Client: How does a minibinder cover a helical surface where leucines, isoleucines and methionines lie among charged side chains? The target is the flagellar protein FliT from Desulforamulus: MDNKRQALEELYLNKKNIVQEILEITKEMTKFISAEEINALDKHLTKRQELMDKVDEIDKQISLIHIPESQQIQYIKSGIKELIKQIMACDTQHKEDLSKAQLFVKQKLKEAANRKVIKQAYYPQRKQNNGYFIDNKK

The starting binder is: MSAVEELLELIEEYRSEGKTAEIAEDLIDIFIEMIEESDDDDEIKEMVEIVDEFVKDVVEELIKRIFGYVKALLEDDDDKEK

The two are predicted to dock like this:
């Protein structure tokens, strides 16, 4: 009982530490989405997946231990659930930010397609920079 | 080979090479340049449509990577059988 309880507590503490790392990586993703740095974002998602795989392995080991959960383990589990809620909130915001980035690229495509027409329609007059405004003709 | 056919071949290579983010980032810049350099309005229109769809696919893949694993974490929590 005591050895199994101690082993179970260590597994849940290890899981909590890894989920905390996942949260930290998730928070860092915001700046790469805002800067449209797709490669850097993908590298963070890859590292996050490696951490998720570690969590899956810990969950397998936990499933092999069949003892009643102590109040201490319930506390650790509640902390893990709170961290996961924070991860989900960040990821919901990331989805919105990616949708904005997609719209920004779409606007760049439209500008590229209409460059000849836009330049002709809005070609600035050549400014005669003689300071005629300064001499108060206007 | 037309500029449209070149675009489609580059997209197919991206897909066949595992949709790597470095390639996707590079391709968007290349595609914008190809659109800017074209003098054929029908070609430009077709390229814009293809690139718009490509960007949507890239964003959808990123969104799937973001949400697929967080949802699995919650579903693998051992409290759901009750």
């Amino acid at each position: 009982m005591d050895n199994k309880r101690q082993a179970l507590e260590e597994l849940y503490l290890n899981k909590k530490n890894i989920v905390q790392e996942i949260l930290e990586i998730t928070k860092e993703m915001t700046k790469f989405i805002s800067a449209e740095e797709i490669n850097a974002l993908d590298k963070h998602l890859t590292k996050r997946q490696e951490l998720m795989d570690k969590v899956d392995e810990i969950d397998k080991q936990i499933s092999l231990i069949h003892i009643p959960e102590s109040q201490q383990i319930q506390y650790i589990k509640s902390g893990i659930k709170e961290l996961i809620k924070q991860i989900m909130a960040c990821d919901t915001q990331h989805k919105e930010d990616l949708s904005k980035a997609q719209l920004f690229v779409k606007q760049k495509l439209k500008e590229a397609a209409n460059r000849k027409v836009i330049k002709q329609a809005y070609y600035p007059q050549r400014k005669q920079n003689n300071g005629y405004f300064i001499d108060n003709k206007k | 080979m037309s500029a449209v056919e070149e675009l489609l071949e580059l997209i197919e290579e991206y897909r066949s090479e595992g949709k790597t983010a470095e390639i996707a980032e590079d391709l968007i810049d290349i595609f914008i340049e190809m659109i800017e350099e074209s003098d054929d309005d029908d070609e430009i229109k077709e390229m814009v449509e293809i690139v718009d769809e490509f960007v949507k696919d890239v964003v959808e893949e990123l969104i799937k990577r973001i949400f697929g694993y967080v949802k699995a974490l919650l579903e693998d929590d051992d409290d759901k059988e009750k």

Consultant: It has to bury nonpolar surface without stranding charges. Every structure and outcome here is computed, and no binding has been measured. Each round changes binder residues in the reference, the best design so far.

Client: What about E25->A with V51->L? In helix 2, E25 touches target I38 and hydrogen-bonds to the N39 backbone; in helix 3, V51 meets target L109.

Consultant: Predicted affinity is lower. L51 keeps its contact, but A25 only grazes target I38, so the lost hydrogen bond may matter.

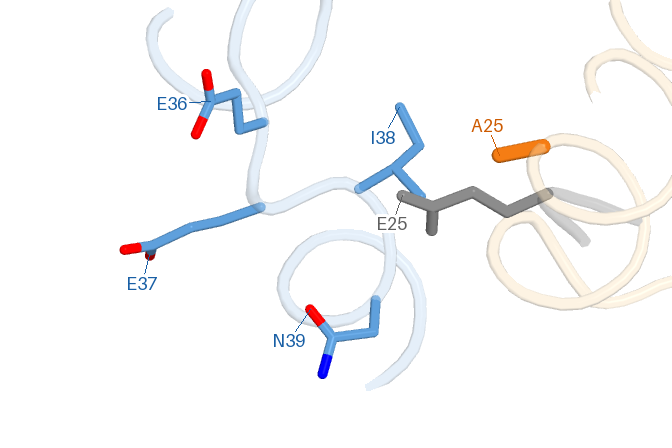
E25->A near target I38 and N39, with the old side chain gray, the new orange and the target blue. These views use one predicted model apiece and draw its polar contacts as dashes; only those that persist from model to model count as bonds in the text.

Client: Next come K56->P, I63->R and I66->R, in helix 3. K56 brushes target Q102, I63 meets K95, and I66 lies against M29, L45 and D91.

Consultant: The calculation strongly disfavors them and cannot place the binder reliably. Proline could disrupt the helix, and arginine could bury charge among nonpolar residues.

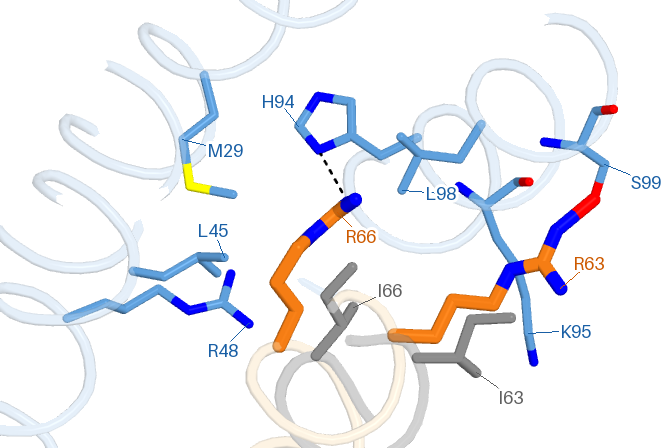
I66->R and I63->R near target M29, L45 and K95.

Client: And E25->V with I32->Y? E25 contacts target I38 and N39, while I32, also in helix 2, touches K108.

Consultant: That ranks far lower. V25 retains target I38 without the hydrogen bond, and Y32 shifts to L109. Binder I35 loses target A112 and A113, suggesting a displaced helix.

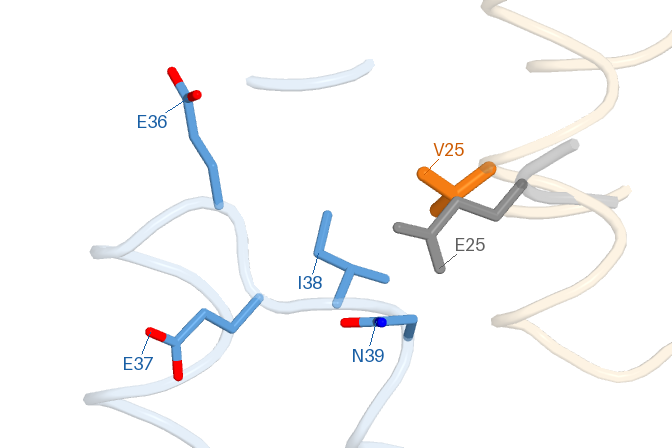
E25->V beside target I38 and N39.

Client: How do A21->R, K56->Y and L74->D fare? A21, in helix 2, rests on target I38 and D42. K56 skims Q102, and L74, in helix 3, covers I84 and M88.

Consultant: They are predicted to be harmful. R21 and Y56 make only glancing contact. D74 loses target I84 and puts a charge against M88, probably a poor match.

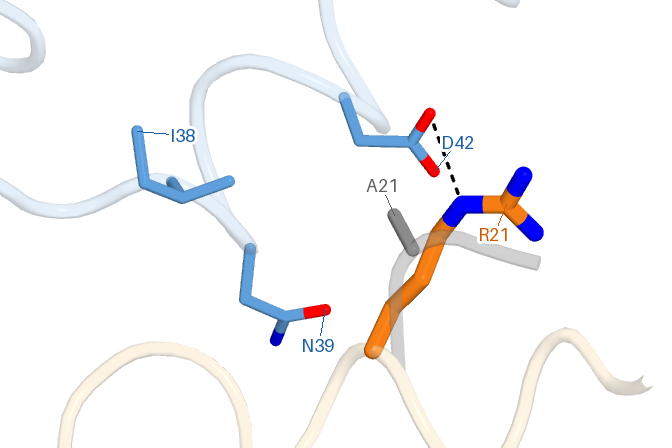
A21->R near target I38, N39 and D42.

Client: Consider I35->F and V48->K. In helix 2, I35 sits on target A112 and A113; in helix 3, V48 grazes L109 and A113.

Consultant: Predicted affinity is much lower, and no dependable complex emerges. This nonpolar patch may not tolerate the ring, the charge or both.

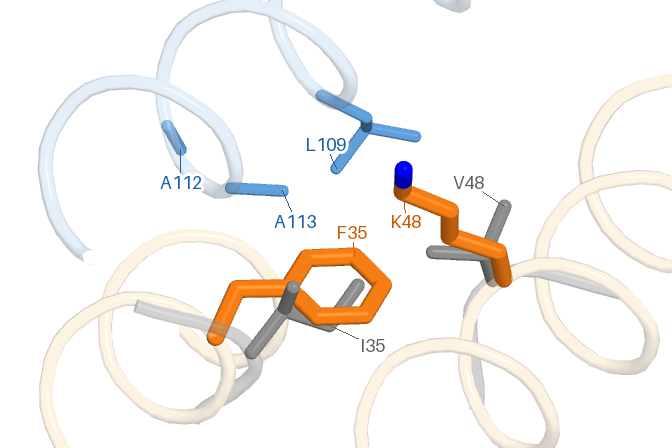
I35->F and V48->K facing target L109, A112 and A113.

Client: What of E25->D, I32->M and R65->M? E25 meets target I38 and N39, and I32 meets K108. R65, in helix 3, touches L45 and forms a salt bridge with D42.

Consultant: The set is predicted to be highly deleterious, leaving the binding position uncertain. Methionine cannot form that salt bridge, though any of these changes could be responsible.

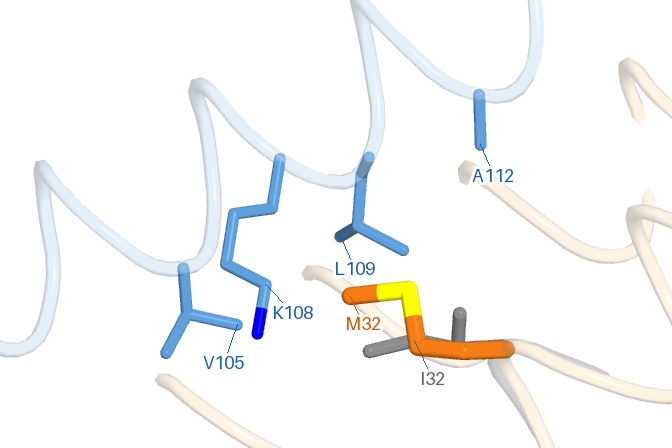
I32->M near target K108 and L109.

Client: Then Y69->I and V70->K, in helix 3? Y69 touches target Q49 and M52, and V70 touches I87 and M88.

Consultant: They are predicted to be neutral, so the reference stays. I69 reaches target I22, R48 and M52, while K70 keeps only M88. A gain might offset a loss.

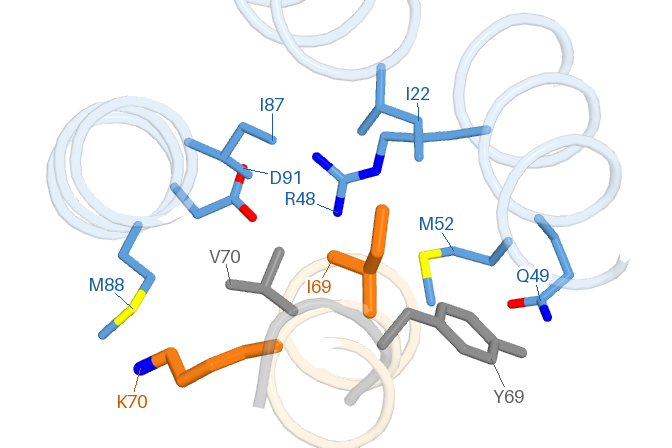
Y69->I and V70->K among target I22, R48, M52 and M88.

Client: What about V70->Y with L73->I? V70 lies on target I87 and M88, and L73, a turn further along, on M52 and V55.

Consultant: Predicted affinity is higher, and this becomes the reference. Y70 packs against target M88 and D91, hydrogen-bonding to D91 and the I87 backbone. I73 spans M52 and I84. Tyrosine's ring and hydroxyl plausibly suit this mixed surface, but neither change is isolated.

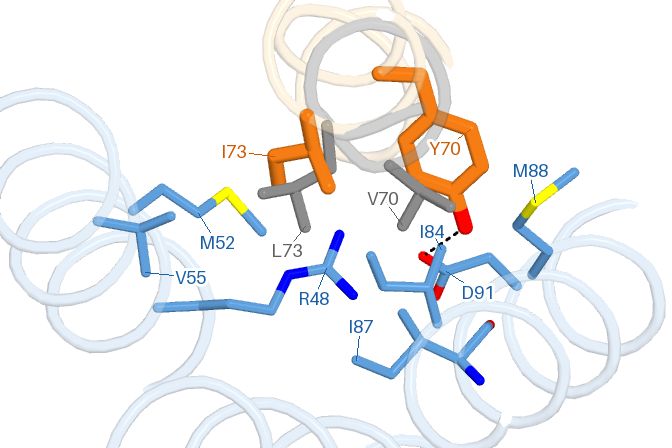
V70->Y and L73->I near target M52, I84, I87, M88 and D91.

Client: And E36->R with F67->H? E36, in helix 2, contacts target A112 and R115; F67, in helix 3, rests against D91 and K95.

Consultant: The calculation disfavors them. R36 loses target R115, perhaps through charge repulsion, and the smaller, more polar H67 hardly reaches its partners.

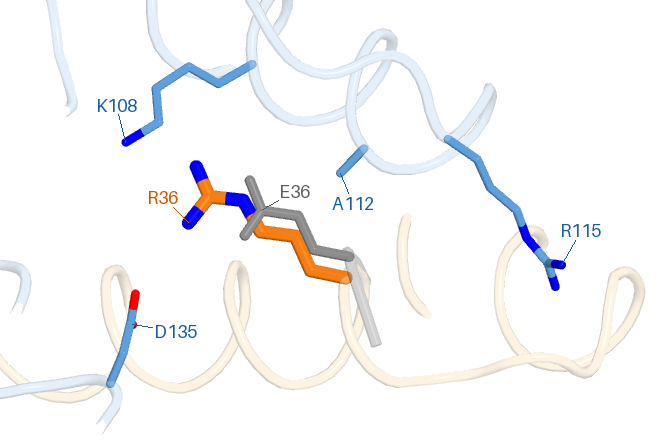
E36->R near target A112 and R115.

Client: Next are K56->D, Y69->I and K80->I. K56 grazes target Q102, Y69 touches M52, and K80, in the terminal loop, has no stable partner.

Consultant: These are predicted to be beneficial, and all join the reference. D56 hydrogen-bonds to target Q102 and forms a salt bridge with K106. I69 contacts R48, Q49 and M52, and I80 finds I84. Complementary charge and added nonpolar cover may both contribute.

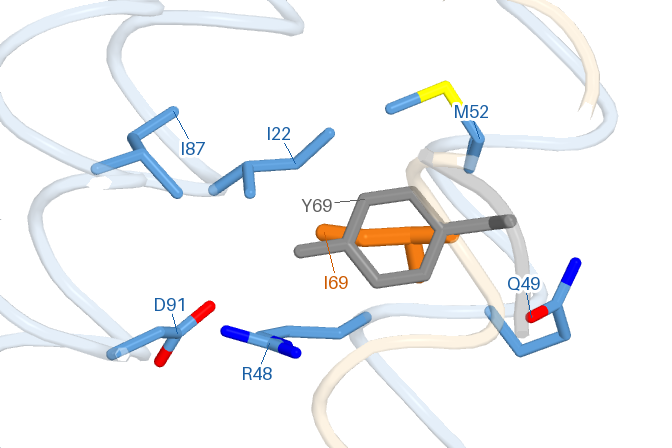
Y69->I beside target R48, Q49 and M52.

Client: How about A3->E, G18->H and A72->F? A3, in helix 1, and G18, in a loop, have no steady contacts. A72, in helix 3, brushes target D56.

Consultant: The design ranks much lower. E3 and H18 remain unengaged, F72 reaches target M52, and binder residues 21 and 22 lose backbone hydrogen bonds to target D42. The contacts leave so large a drop unclear.

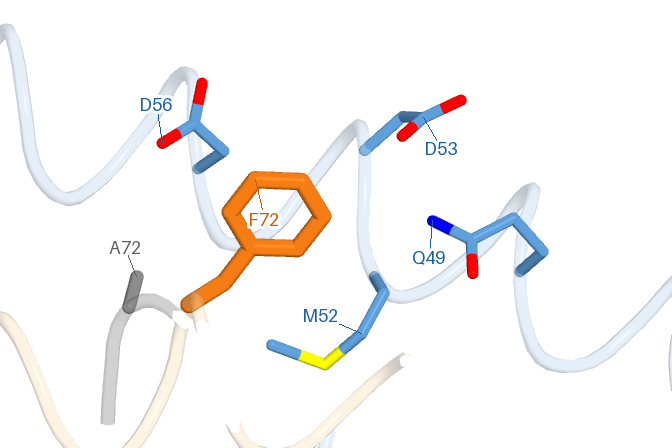
A72->F near target M52 and D56.

Client: What about R65->K, Y70->K and D79->E? R65 pairs with target D42, Y70 engages I87, M88 and D91, and loop residue D79 pairs with K81.

Consultant: Predicted affinity is lower. K65 preserves its salt bridge, but E79 does not, and K70 touches only target M88. Losing tyrosine's packing and hydrogen bonds is a likely cost.

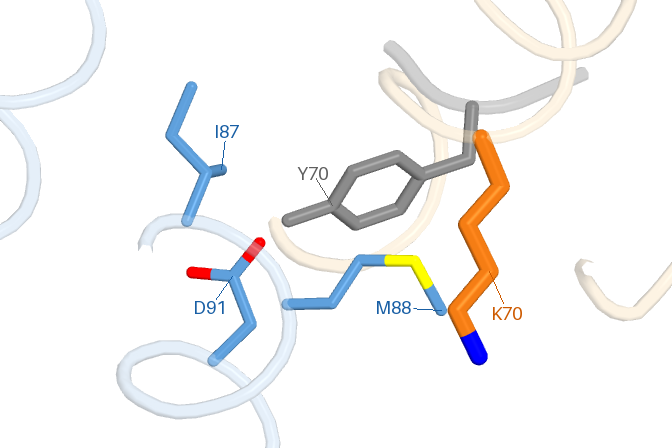
Y70->K beside target I87, M88 and D91.

Client: And I32->L, I73->V and D77->E? I32 meets target K108, I73 meets M52 and I84, and loop residue D77 skims K81.

Consultant: They are predicted to be deleterious. L32 adds target L109, but V73 and E77 have no lasting contacts. Valine may be too short here.

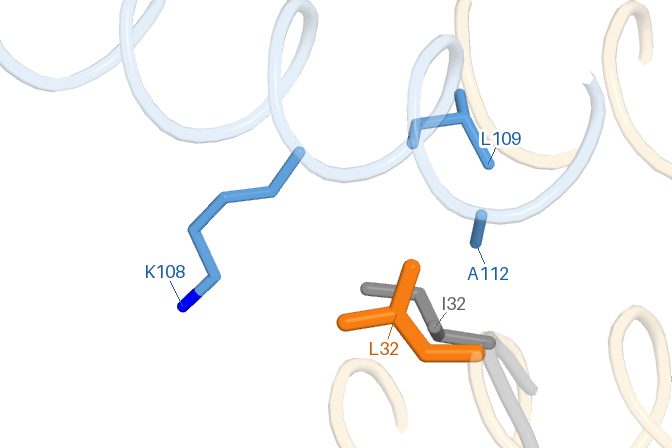
I32->L near target K108 and L109.

Client: Consider E22->Q with D52->P. E22, in helix 2, touches target N39 and bonds through its backbone to the like-charged D42. D52, in helix 3, pairs with K106.

Consultant: This is strongly disfavored by the calculation. Q22 hydrogen-bonds to target N39, but P52 forfeits the salt bridge and probably distorts the helix.

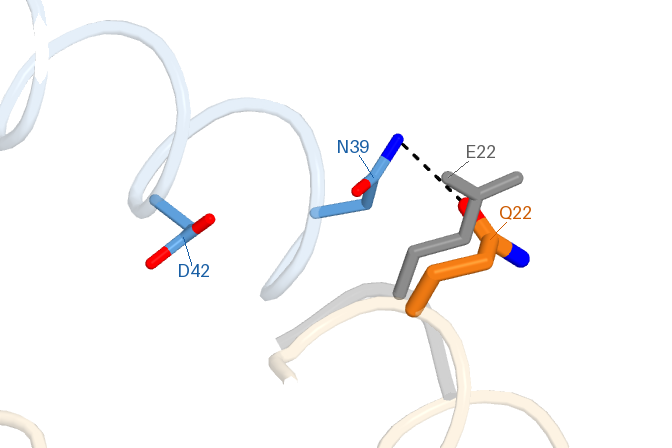
E22->Q beside target N39 and D42.

Client: What of A21->L and Y70->F? A21 touches target I38 and bonds through its backbone to D42. Y70 packs and hydrogen-bonds around I87, M88 and D91.

Consultant: The pair ranks lower. Both keep their packing but lose their hydrogen bonds. That suggests the hydroxyl matters, although leucine's bulk could also explain it.

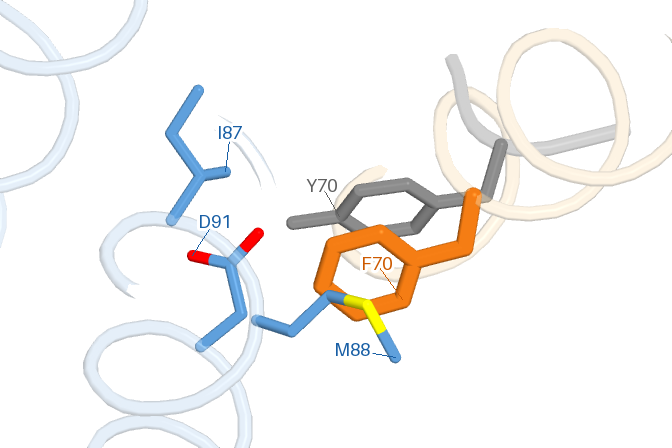
Y70->F against target I87, M88 and D91.

Client: And I35->L, E37->D and D52->K? I35 covers target A112 and A113, E37 in helix 2 grazes R115, and D52 pairs with K106.

Consultant: They are predicted to be very harmful. L35 keeps both alanines, and D37 loses touch. K52 sets a positive charge against target K106, a likely penalty.

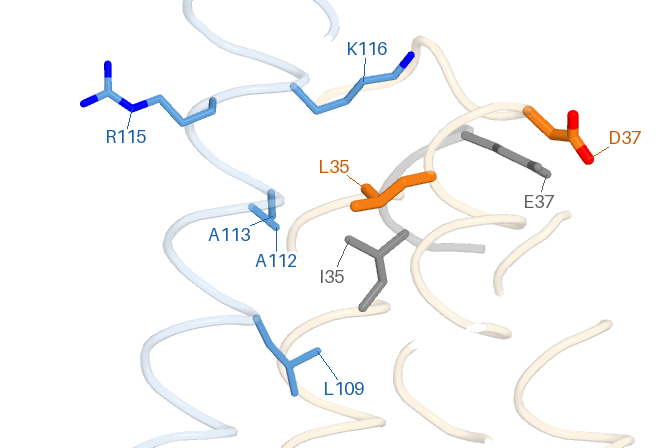
I35->L and E37->D near target A112, A113 and R115.

Client: How do I11->V and I73->F fare? I11, in helix 1, has no steady target contact; I73 touches target M52 and I84.

Consultant: They are predicted to be harmless but no better, so neither is kept. V11 stays unengaged, while F73 retains both partners and adds target V19. There appears to be room for a ring.

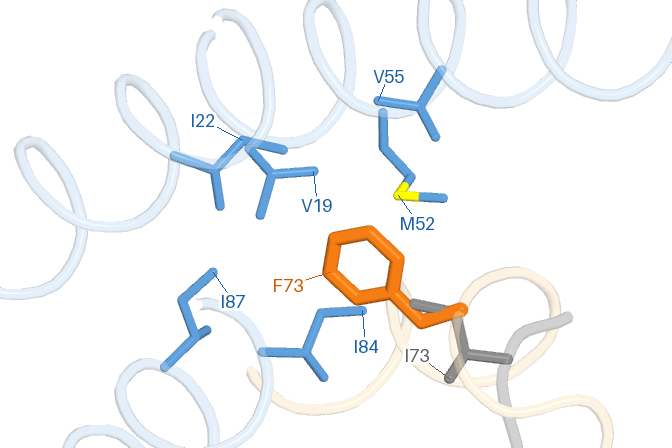
I73->F among target V19, M52 and I84.

Client: Which design comes out best?

Consultant: The one carrying K56->D, Y69->I, V70->Y, L73->I and K80->I, which ranks above the start with a confidently predicted interface: MSAVEELLELIEEYRSEGKTAEIAEDLIDIFIEMIEESDDDDEIKEMVEIVDEFVDDVVEELIKRIFGIYKAILEDDDDIEK

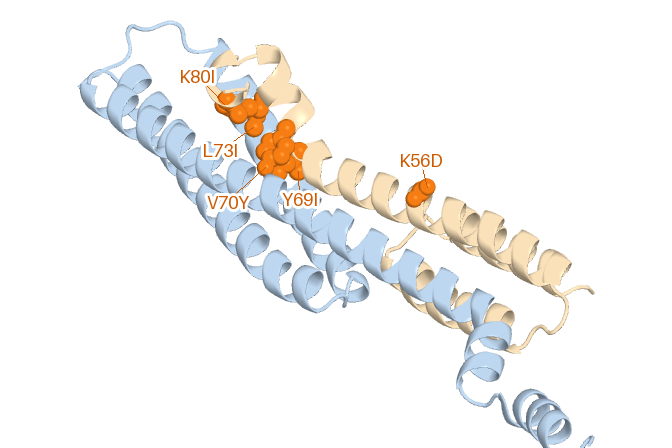
The final complex, with the target pale blue, the binder pale orange and the changed side chains as orange spheres.

Client: So what does this target want?

Consultant: Since changes come in groups, individual preferences are inferences. Along binder helix 3, the predictions favor nonpolar residues at 63, 66 and 67, isoleucine at 69, and isoleucine or phenylalanine at 73 over target M52 and I84, with binder I80 alongside. They favor tyrosine at 70, bonding to target D91 and nearby backbone, aspartates at 52 and 56 facing target K106, and a positive residue at 65 facing target D42.

In helix 2, they favor keeping a small residue at 21, glutamates at 25 and 36 near target N39 and R115, and isoleucines at 32 and 35. They argue against proline within helix 3, charges on nonpolar patches, positive residues facing target K106 or R115, and shortening side chains that just reach their partners.